# Substitutions at a nanobody interface with nucleoid-associated protein KQ51_00361

Target, nucleoid-associated protein KQ51_00361 from Mycoplasmatota: MNPSMMKKLQKMQKDMVSAQKELEASIFYGSAGGKMVTVEFTGDKRMQNVAIDPEAIESKEDIEMLQDTIIAAVNDCIKKIDQETESVMSQFTGGGIPGLF

Starting nanobody (VHH): QVQLQESGGGLVQPGSSLRLSCAASGFTFGDYRMHWVRQAPGKGPEWVSSISHDGDILNYATSVKGRFSISRDNPSKTLYLQMNSLRPEDSAVYYCAASPDFLGLGRGVEDDYRGQGTQVTVSS

Folding the sequences together gives this model.
């Protein structure tokens, strides 16, 4: 592998590691029920916060609906993380280094 | 014609807060990822923060995380940066930019994607 190819590989690896760190440190919001529930994750899929609109809860009878809404909000957020991860990482798998693939 | 106009800068003391605004026109604002980039005298551009088109994905440089907050209002085509606990090292011209890349603008920002900027000076 010539020196020019080695520099290109080192740059691509550095850029990929940097992109992964930035993605994992990114903040993602998911929501459901017209923002009755909003969740906050980091891109490493760790939940940081859950916000529930107090105006949306009238009685104990609303508990099952609230549980379903929380599940939907979490799933919405995880889907966004997966989609953004695929979008970001495709830059490194689809582009490749000329002469390496 | 794409136009970006930054405002809200000023001269403040350390520990102060400022809120920057960026008014956008000439493109479909709600389709674009938006960024804040800053440039201090004698330094290259430094990426500060990014926000996805719908406002649901946020990212910050480590030097500002916990102190700065990015937001957007798509109906008014406006990007914001709330800057709290300002330090002298935050002094720079602040620019907003639009980009399709998740992480692109912080590493090689093109001058054609910026307005004139707004000066932030943190000094006692």
């Amino acid at each position: 592998m010539n020196p020019s190819m080695m520099k290109k590989l080192q740059k691509m690896q550095k850029d990929m590691v940097s992109a992964q760190k930035e993605l994992e440190a990114s903040i993602f919001y998911g929501s459901a029920g017209g923002k009755m529930v909003t969740v906050e994750f980091t891109g490493d899929k760790r939940m940081q916060n859950v916000a529930i609109d107090p105006e949306a809860i009238e009685s104990k009878e609303d508990i099952e609906m609230l549980q379903d809404t929380i599940i939907a909000a979490v799933n919405d957020c995880i889907k966004k993380i997966d989609q953004e991860t695929e979008s970001v990482m495709s830059q490194f798998t689809g582009g490749g280094i000329p002469g390496l693939f | 014609q794409v136009q970006l106009q930054e405002s809200g800068g000023g001269l403040v003391q350390p520990g102060s807060s400022l809120r920057l605004s960026c008014a956008a026109s000439g493109f479909t604002f709600g389709d674009y990822r938006m960024h804040w980039v800053r440039q201090a005298p004698g330094k290259g551009p430094e990426w500060v923060s990014s926000i996805s088109h719908d406002g649901d994905i946020l990212n910050y440089a480590t030097s500002v995380k916990g102190r700065f907050s990015i937001s957007r209002d798509n109906p008014s085509k406006t990007l914001y940066l709330q800057m709290n606990s300002l330090r002298p090292e935050d002094s720079a011209v602040y620019y907003c930019a639009a980009s399709p890349d998740f992480l692109g603008l912080g590493r090689g920002v093109e001058d054609d994607y910026r307005g004139q900027g707004t000066q932030v000076t943190v000094s006692s």

The target site comprises a short strand, Ile27 to Tyr29, and two helical stretches, one bearing Glu22 and Leu23 and the other Lys80, Glu84, Ser87 and Val88. The nanobody's CDR2 pairs with the strand, while CDR1 and CDR3 meet the helical surface. Numbering is sequential along each chain and follows no antibody scheme.

All structures and effects on binding are computed, and none is measured. Each design is compared with its parent, the best design up to that point. Substitutions are always in the nanobody.

## CDR2 and the neighbouring loops

The predicted annotation for p.Asp56Gly/p.Leu58Ile/p.Phe102Asp is strongly affinity-reducing. In the parent, nanobody Asp56 and Leu58 form backbone hydrogen bonds with target Tyr29 and Ile27, respectively, and Asp56 makes a salt bridge with target Lys80. Nanobody Phe102 rests against target Leu23, Glu84 and Val88. The variant cannot be placed reliably, and no single substitution can be blamed.

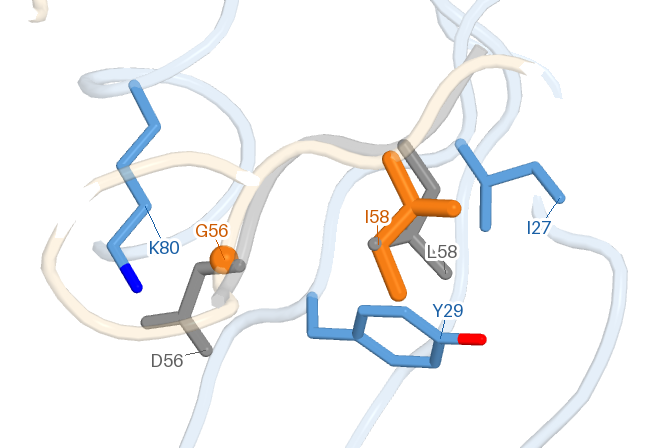
Substitutions p.Asp56Gly/p.Leu58Ile, with old side chains in gray, new ones in orange, and target Ile27, Tyr29 and Lys80 in blue. Each close-up shows one of several predicted models, with close polar atoms joined by dashes; the description keeps to bonds found in a majority of the models.

Relative to the parent, p.Asp56Gly/p.Ile57Val/p.Phe102Leu is predicted to bind far worse. Nanobody Ile57 originally lies against target Phe28 and Glu84. Shrinking two hydrophobic side chains while removing the charge partner of target Lys80 plausibly weakens several contacts at once, and no dependable binding mode emerges.

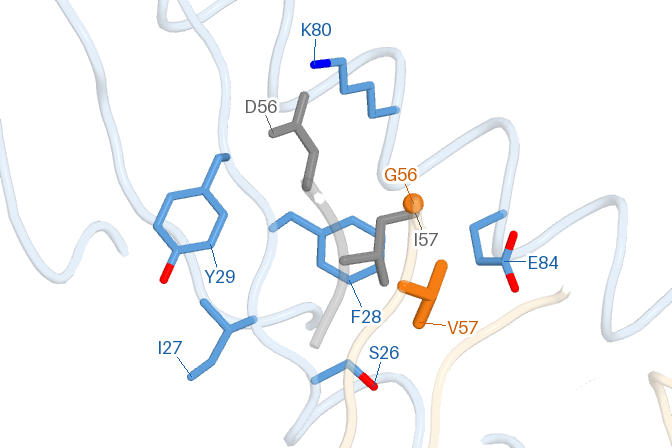
Substitutions p.Asp56Gly/p.Ile57Val near target Phe28, Tyr29, Lys80 and Glu84.

In silico, the affinity of p.Arg33Ser/p.Asp54Ile/p.Asp56Ser declines sharply. Nanobody Asp54 has no persistent target contact, but Arg33 and Asp56 form salt bridges with target Glu84 and Lys80. Neutral serine can reproduce neither, which may explain why the variant's placement is uncertain.

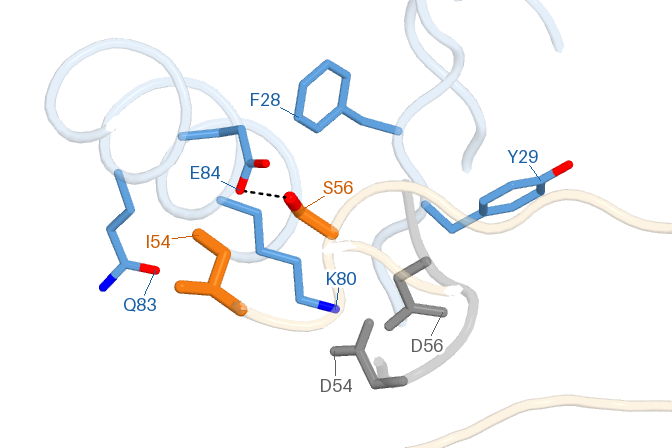
Substitutions p.Asp54Ile/p.Asp56Ser near target Tyr29, Lys80, Gln83 and Glu84.

For p.Asn59Leu, binding is expected to be much weaker than the parent's. Nanobody Asn59 hydrogen-bonds to target Ser26 and to the backbone of target Glu22, whereas the variant has no well-defined bound position. Leucine is similar in size but lacks the amide, suggesting that polarity matters here.

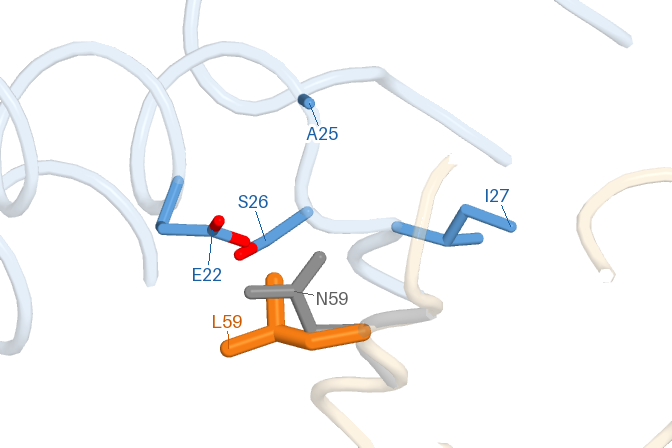
Substitution p.Asn59Leu, overlaid on the parent's pose, with target Glu22 and Ser26.

The modelled grip of p.Arg33Ala/p.Asp54Gln/p.Arg107Thr is far looser than before. The salt bridge from nanobody Arg33 to target Glu84 is removed together with nanobody Arg107, which only grazes target Ser18 and Glu22. Losing positive charge near two glutamates is a possible cause, although the variant complex is too uncertain to inspect.

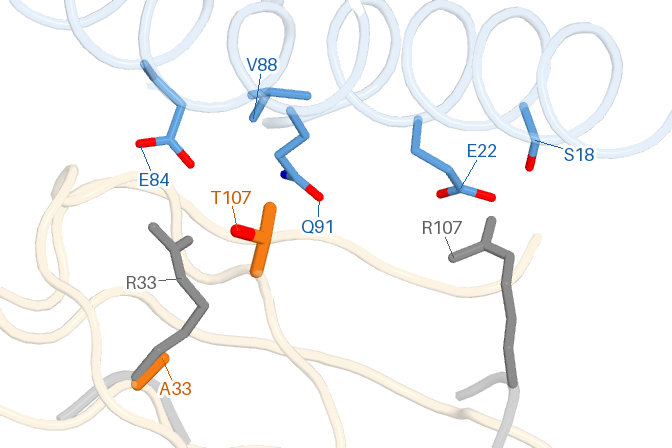
Substitutions p.Arg33Ala/p.Arg107Thr, overlaid on the parent's pose, with target Ser18, Glu22 and Glu84.

With p.Ile57Leu, predicted engagement with the target fades markedly. The fit of nanobody Ile57 against target Phe28 and Glu84 gives way to an unresolved arrangement. Because the two residues are isomers, the position probably depends on side-chain shape or on the preference of β-branched isoleucine for an extended backbone. The starting nanobody remains the parent.

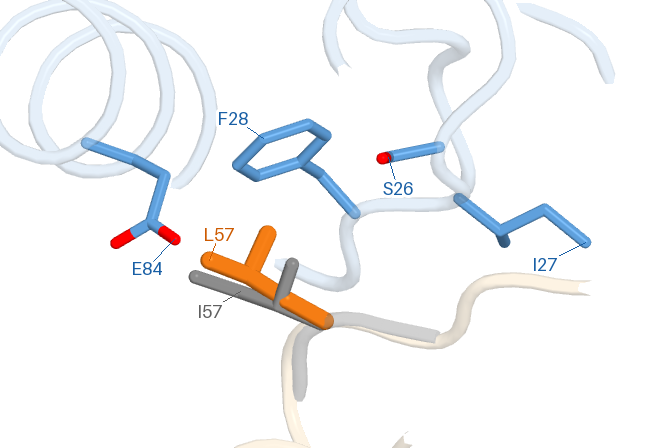
Substitution p.Ile57Leu, overlaid on the parent's pose, with target Phe28 and Glu84.

## CDR3 and the helical surface

The predicted annotation for p.Leu103Thr is affinity-enhancing. Nanobody Leu103 brushes target Ala19 and Glu22, whereas the smaller, polar Thr103 brushes target Glu84 and Ser87 on the other helix. Nanobody Leu105 gains packing against target Val88, and nanobody Arg107 gains a salt bridge with target Glu22. The benefit therefore seems to come from a repositioned loop. This design becomes the parent.

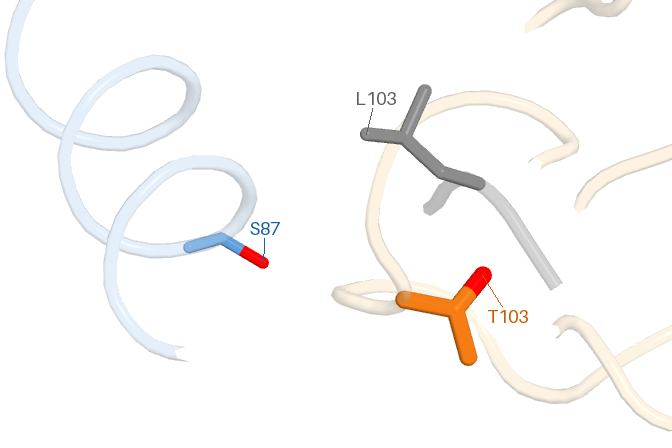
Substitution p.Leu103Thr near target Ser87, with the earlier nanobody overlaid on the new pose.

Relative to the parent, p.Ser52Arg/p.Thr103Ser/p.Asp111Tyr is predicted to bind better. Nanobody position 52, previously without a stable contact, now brings a positive charge close to the like charge of target Lys80. Nanobody Ser103 keeps a slight contact with target Ser87, and position 111 has no lasting contact before or after. These contacts do not explain the gain. All three substitutions are carried forward.

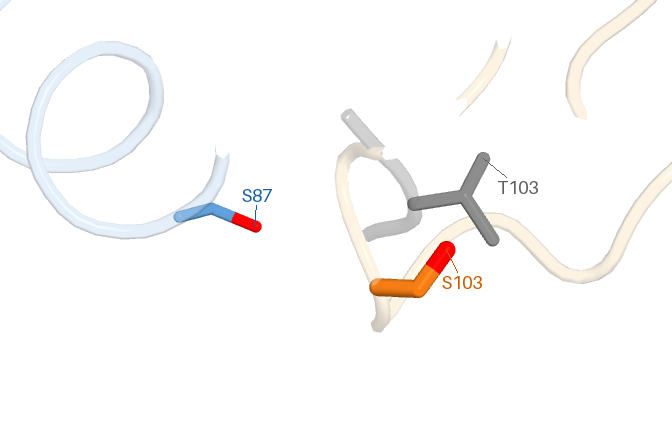
Substitution p.Thr103Ser beside target Ser87.

## The target strand and adjacent Lys80

In silico, the affinity of p.Leu58His falls far below the parent's. Nanobody Leu58 covers target Ile27 and Tyr29 while hydrogen-bonding to the Ile27 backbone. A polar, rigid imidazole presumably suits this hydrophobic surface poorly, and no reliable complex is obtained.

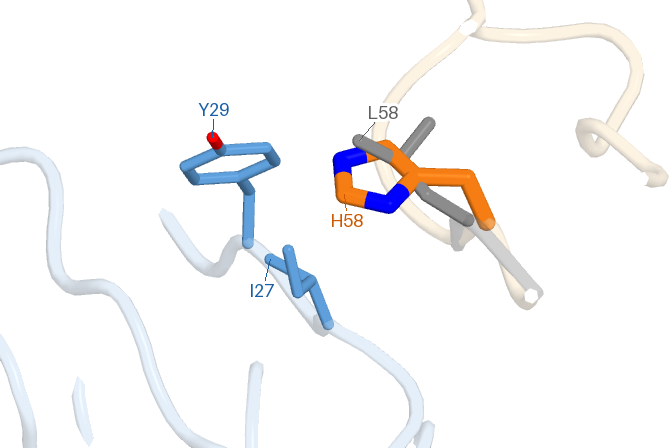
Substitution p.Leu58His, overlaid on the parent's pose, with target Ile27 and Tyr29.

For p.Arg52Trp, binding is expected to be on par with the parent's. The like-charge pairing with target Lys80 disappears, and the tryptophan just reaches target Glu84. Nanobody Asn59 gains a hydrogen bond to that glutamate, and nanobody Phe102 settles against target Gln83 and Ser87. These apparently favourable changes bring no net predicted benefit, so the parent keeps Arg52.

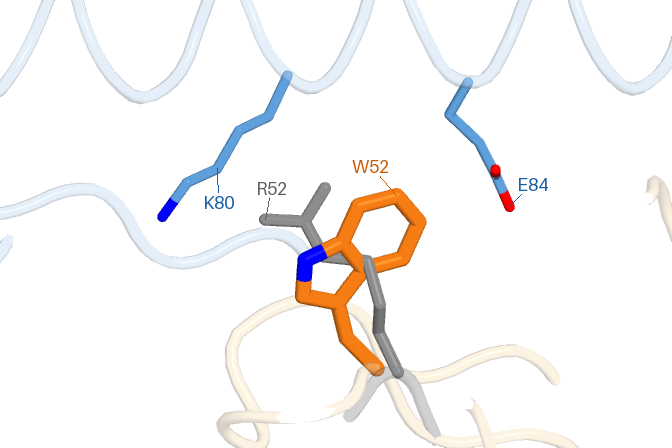
Substitution p.Arg52Trp near target Lys80 and Glu84.

The modelled grip of p.Leu58Ile/p.Phe102Asp/p.Ser103Asp is looser than before. Nanobody Ile58 keeps the backbone bond and packing with target Ile27 but loses target Tyr29. Nanobody position 102 still skims target Ser87, position 103 no longer does, and Leu105 gains contact with target Glu22. Reduced strand packing and added negative charge near target glutamates may both contribute.

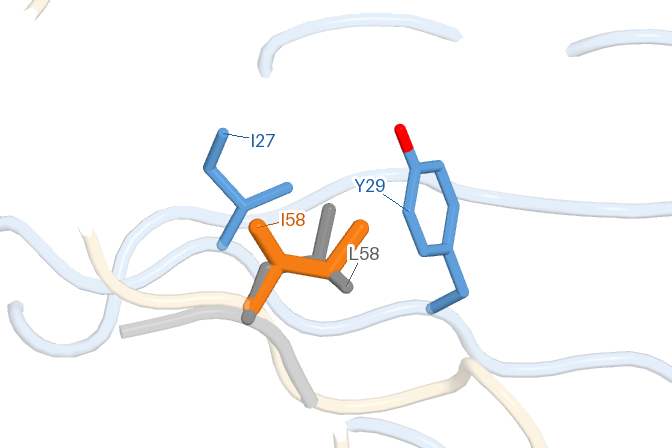
The p.Leu58Ile component of this design, with target Ile27 and Tyr29.

With p.Leu58Ile alone, predicted engagement also fades. The backbone bond to target Ile27 persists, but side-chain packing against target Ile27 and Tyr29 is lost. Isoleucine branches closer to the backbone than leucine and may span these two residues less well.

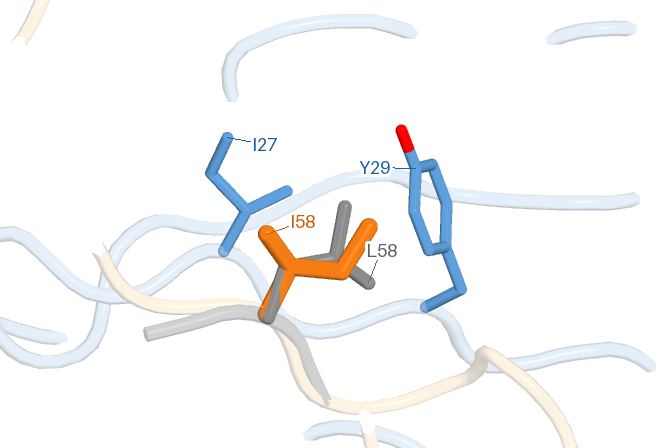
Substitution p.Leu58Ile beside target Ile27 and Tyr29.

The predicted annotation for p.Asp56Trp/p.Ile57Lys/p.Leu58Val is strongly affinity-reducing. The design removes the salt bridge to target Lys80, introduces a charge where isoleucine met target Phe28, and shortens the side chain over target Ile27 and Tyr29. Any of these could account for the lack of a credible bound arrangement.

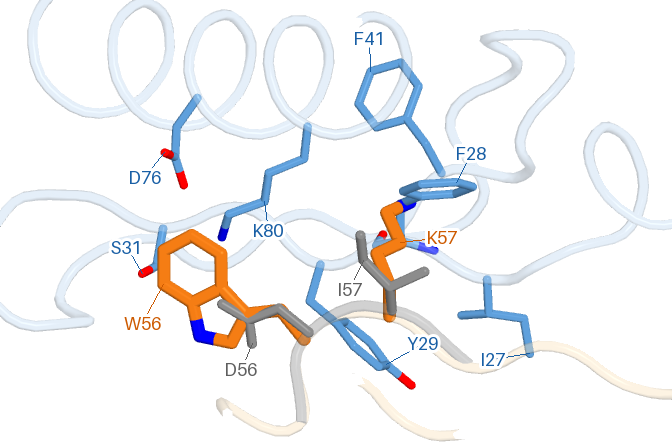
Substitutions p.Asp56Trp/p.Ile57Lys, overlaid on the parent's pose, with target Phe28, Tyr29 and Lys80.

Relative to the parent, p.Asp56Leu is predicted to bind far worse. Leucine preserves the backbone bond to target Tyr29 and the packing against target Tyr29 and Lys80, but cannot form the salt bridge. This points to the negative charge as an important contribution of nanobody Asp56. The parent is unchanged.

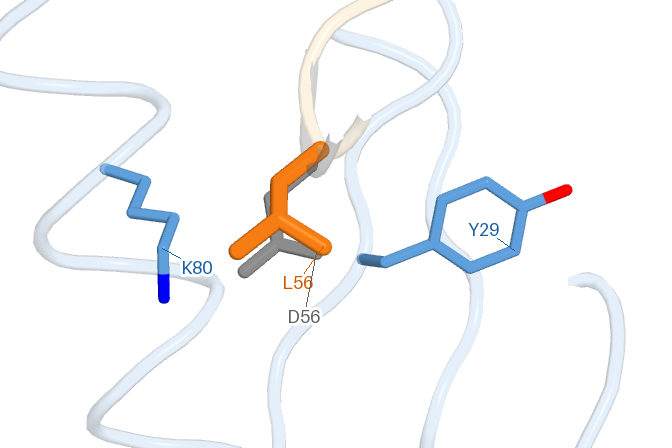
Substitution p.Asp56Leu beside target Tyr29 and Lys80.

## The surface between the helices

In silico, the affinity of p.Leu105Phe improves over the parent's. Nanobody Leu105 contacts only target Val88, whereas Phe105 lies against target Glu22, Leu23, Glu84 and Val88. The broader ring appears to bridge both helices, covering two hydrophobic residues and perhaps the aliphatic parts of the glutamates. This design becomes the parent.

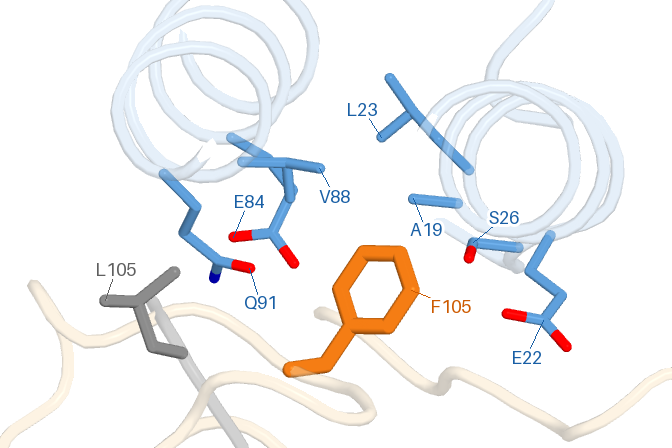
Substitution p.Leu105Phe among target Glu22, Leu23, Glu84 and Val88.

## CDR2 along the strand edge

For p.Leu58Ile in the Phe105 background, binding is expected to match the parent's. Isoleucine again keeps the backbone bond to target Ile27 while losing the packing against target Ile27 and Tyr29. The broader CDR3 contact may make this loss easier to tolerate. The substitution is not carried forward.

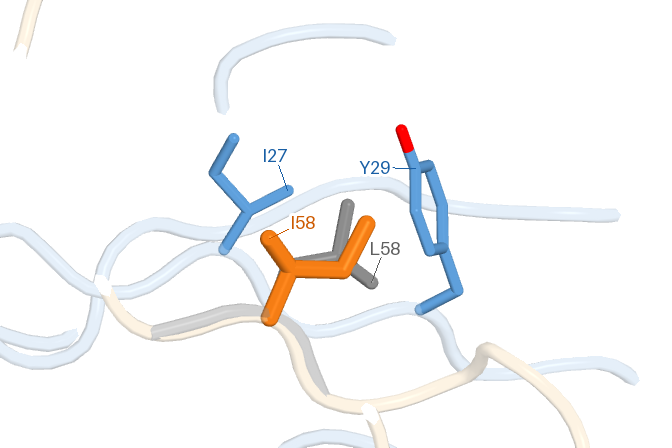
Substitution p.Leu58Ile with target Ile27 and Tyr29.

The modelled grip of p.Asp56Gly is looser than before. Glycine retains the backbone bond to target Tyr29 but gives up the side-chain packing and the salt bridge with target Lys80. Backbone pairing alone thus seems unable to replace the aspartate, which the parent retains.

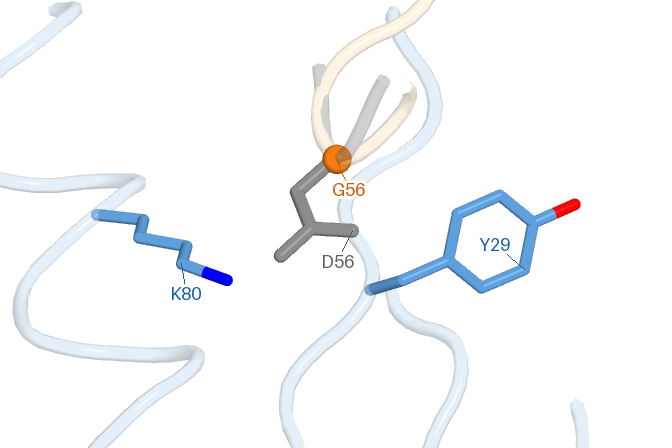
Substitution p.Asp56Gly beside target Tyr29 and Lys80.

With p.Leu58Tyr, predicted engagement fades severely. Leucine fits against target Ile27 and Tyr29, whereas the tyrosine variant cannot be positioned with any certainty. Taken with the histidine result, this suggests that a rigid ring is poorly accommodated here.

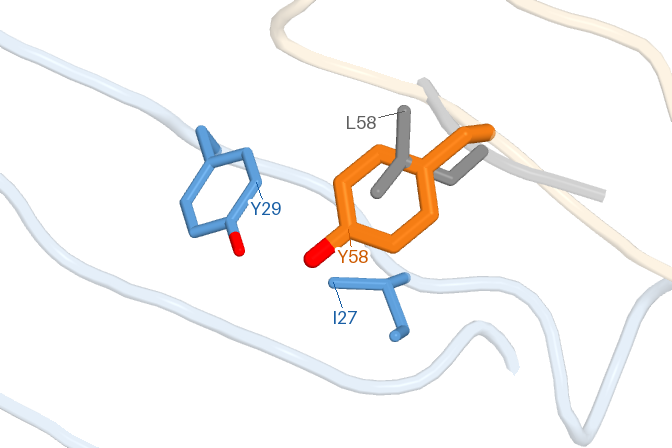
Substitution p.Leu58Tyr, overlaid on the parent's pose, with target Ile27 and Tyr29.

## The interface as a whole

The best design of the series carries p.Ser52Arg/p.Leu103Ser/p.Leu105Phe/p.Asp111Tyr. It is predicted to bind far better than the starting nanobody, and its interface is modelled with confidence.

Its sequence is: QVQLQESGGGLVQPGSSLRLSCAASGFTFGDYRMHWVRQAPGKGPEWVSSIRHDGDILNYATSVKGRFSISRDNPSKTLYLQMNSLRPEDSAVYYCAASPDFSGFGRGVEYDYRGQGTQVTVSS

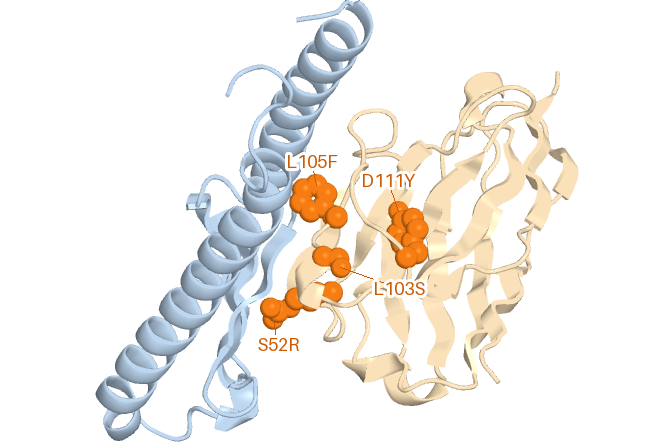
The whole final complex, with the target in pale blue, the nanobody in pale orange and side chains that differ from the start as orange spheres.

Along the target strand, the predictions favour backbone pairing supported by closely matched CDR2 side chains. Nanobody position 56 calls for an aspartate facing target Lys80, and position 57 for isoleucine against target Phe28. Nanobody position 58 is best served by leucine over target Ile27 and Tyr29, with isoleucine tolerated only in the Phe105 background. Nanobody Asn59 supplies hydrogen bonds to target Ser26 and Glu84.

On the helices, the predictions favour a small polar residue at nanobody position 103 and phenylalanine at 105, spanning target Leu23 and Val88. Nanobody Arg33 and Arg107 pair with target Glu84 and Glu22, although neither arginine is tested alone. The changes to avoid in the nanobody, by these predictions, are loss of charge at 56, altered branching at 57, a ring at 58 and a hydrophobic replacement for the amide at 59.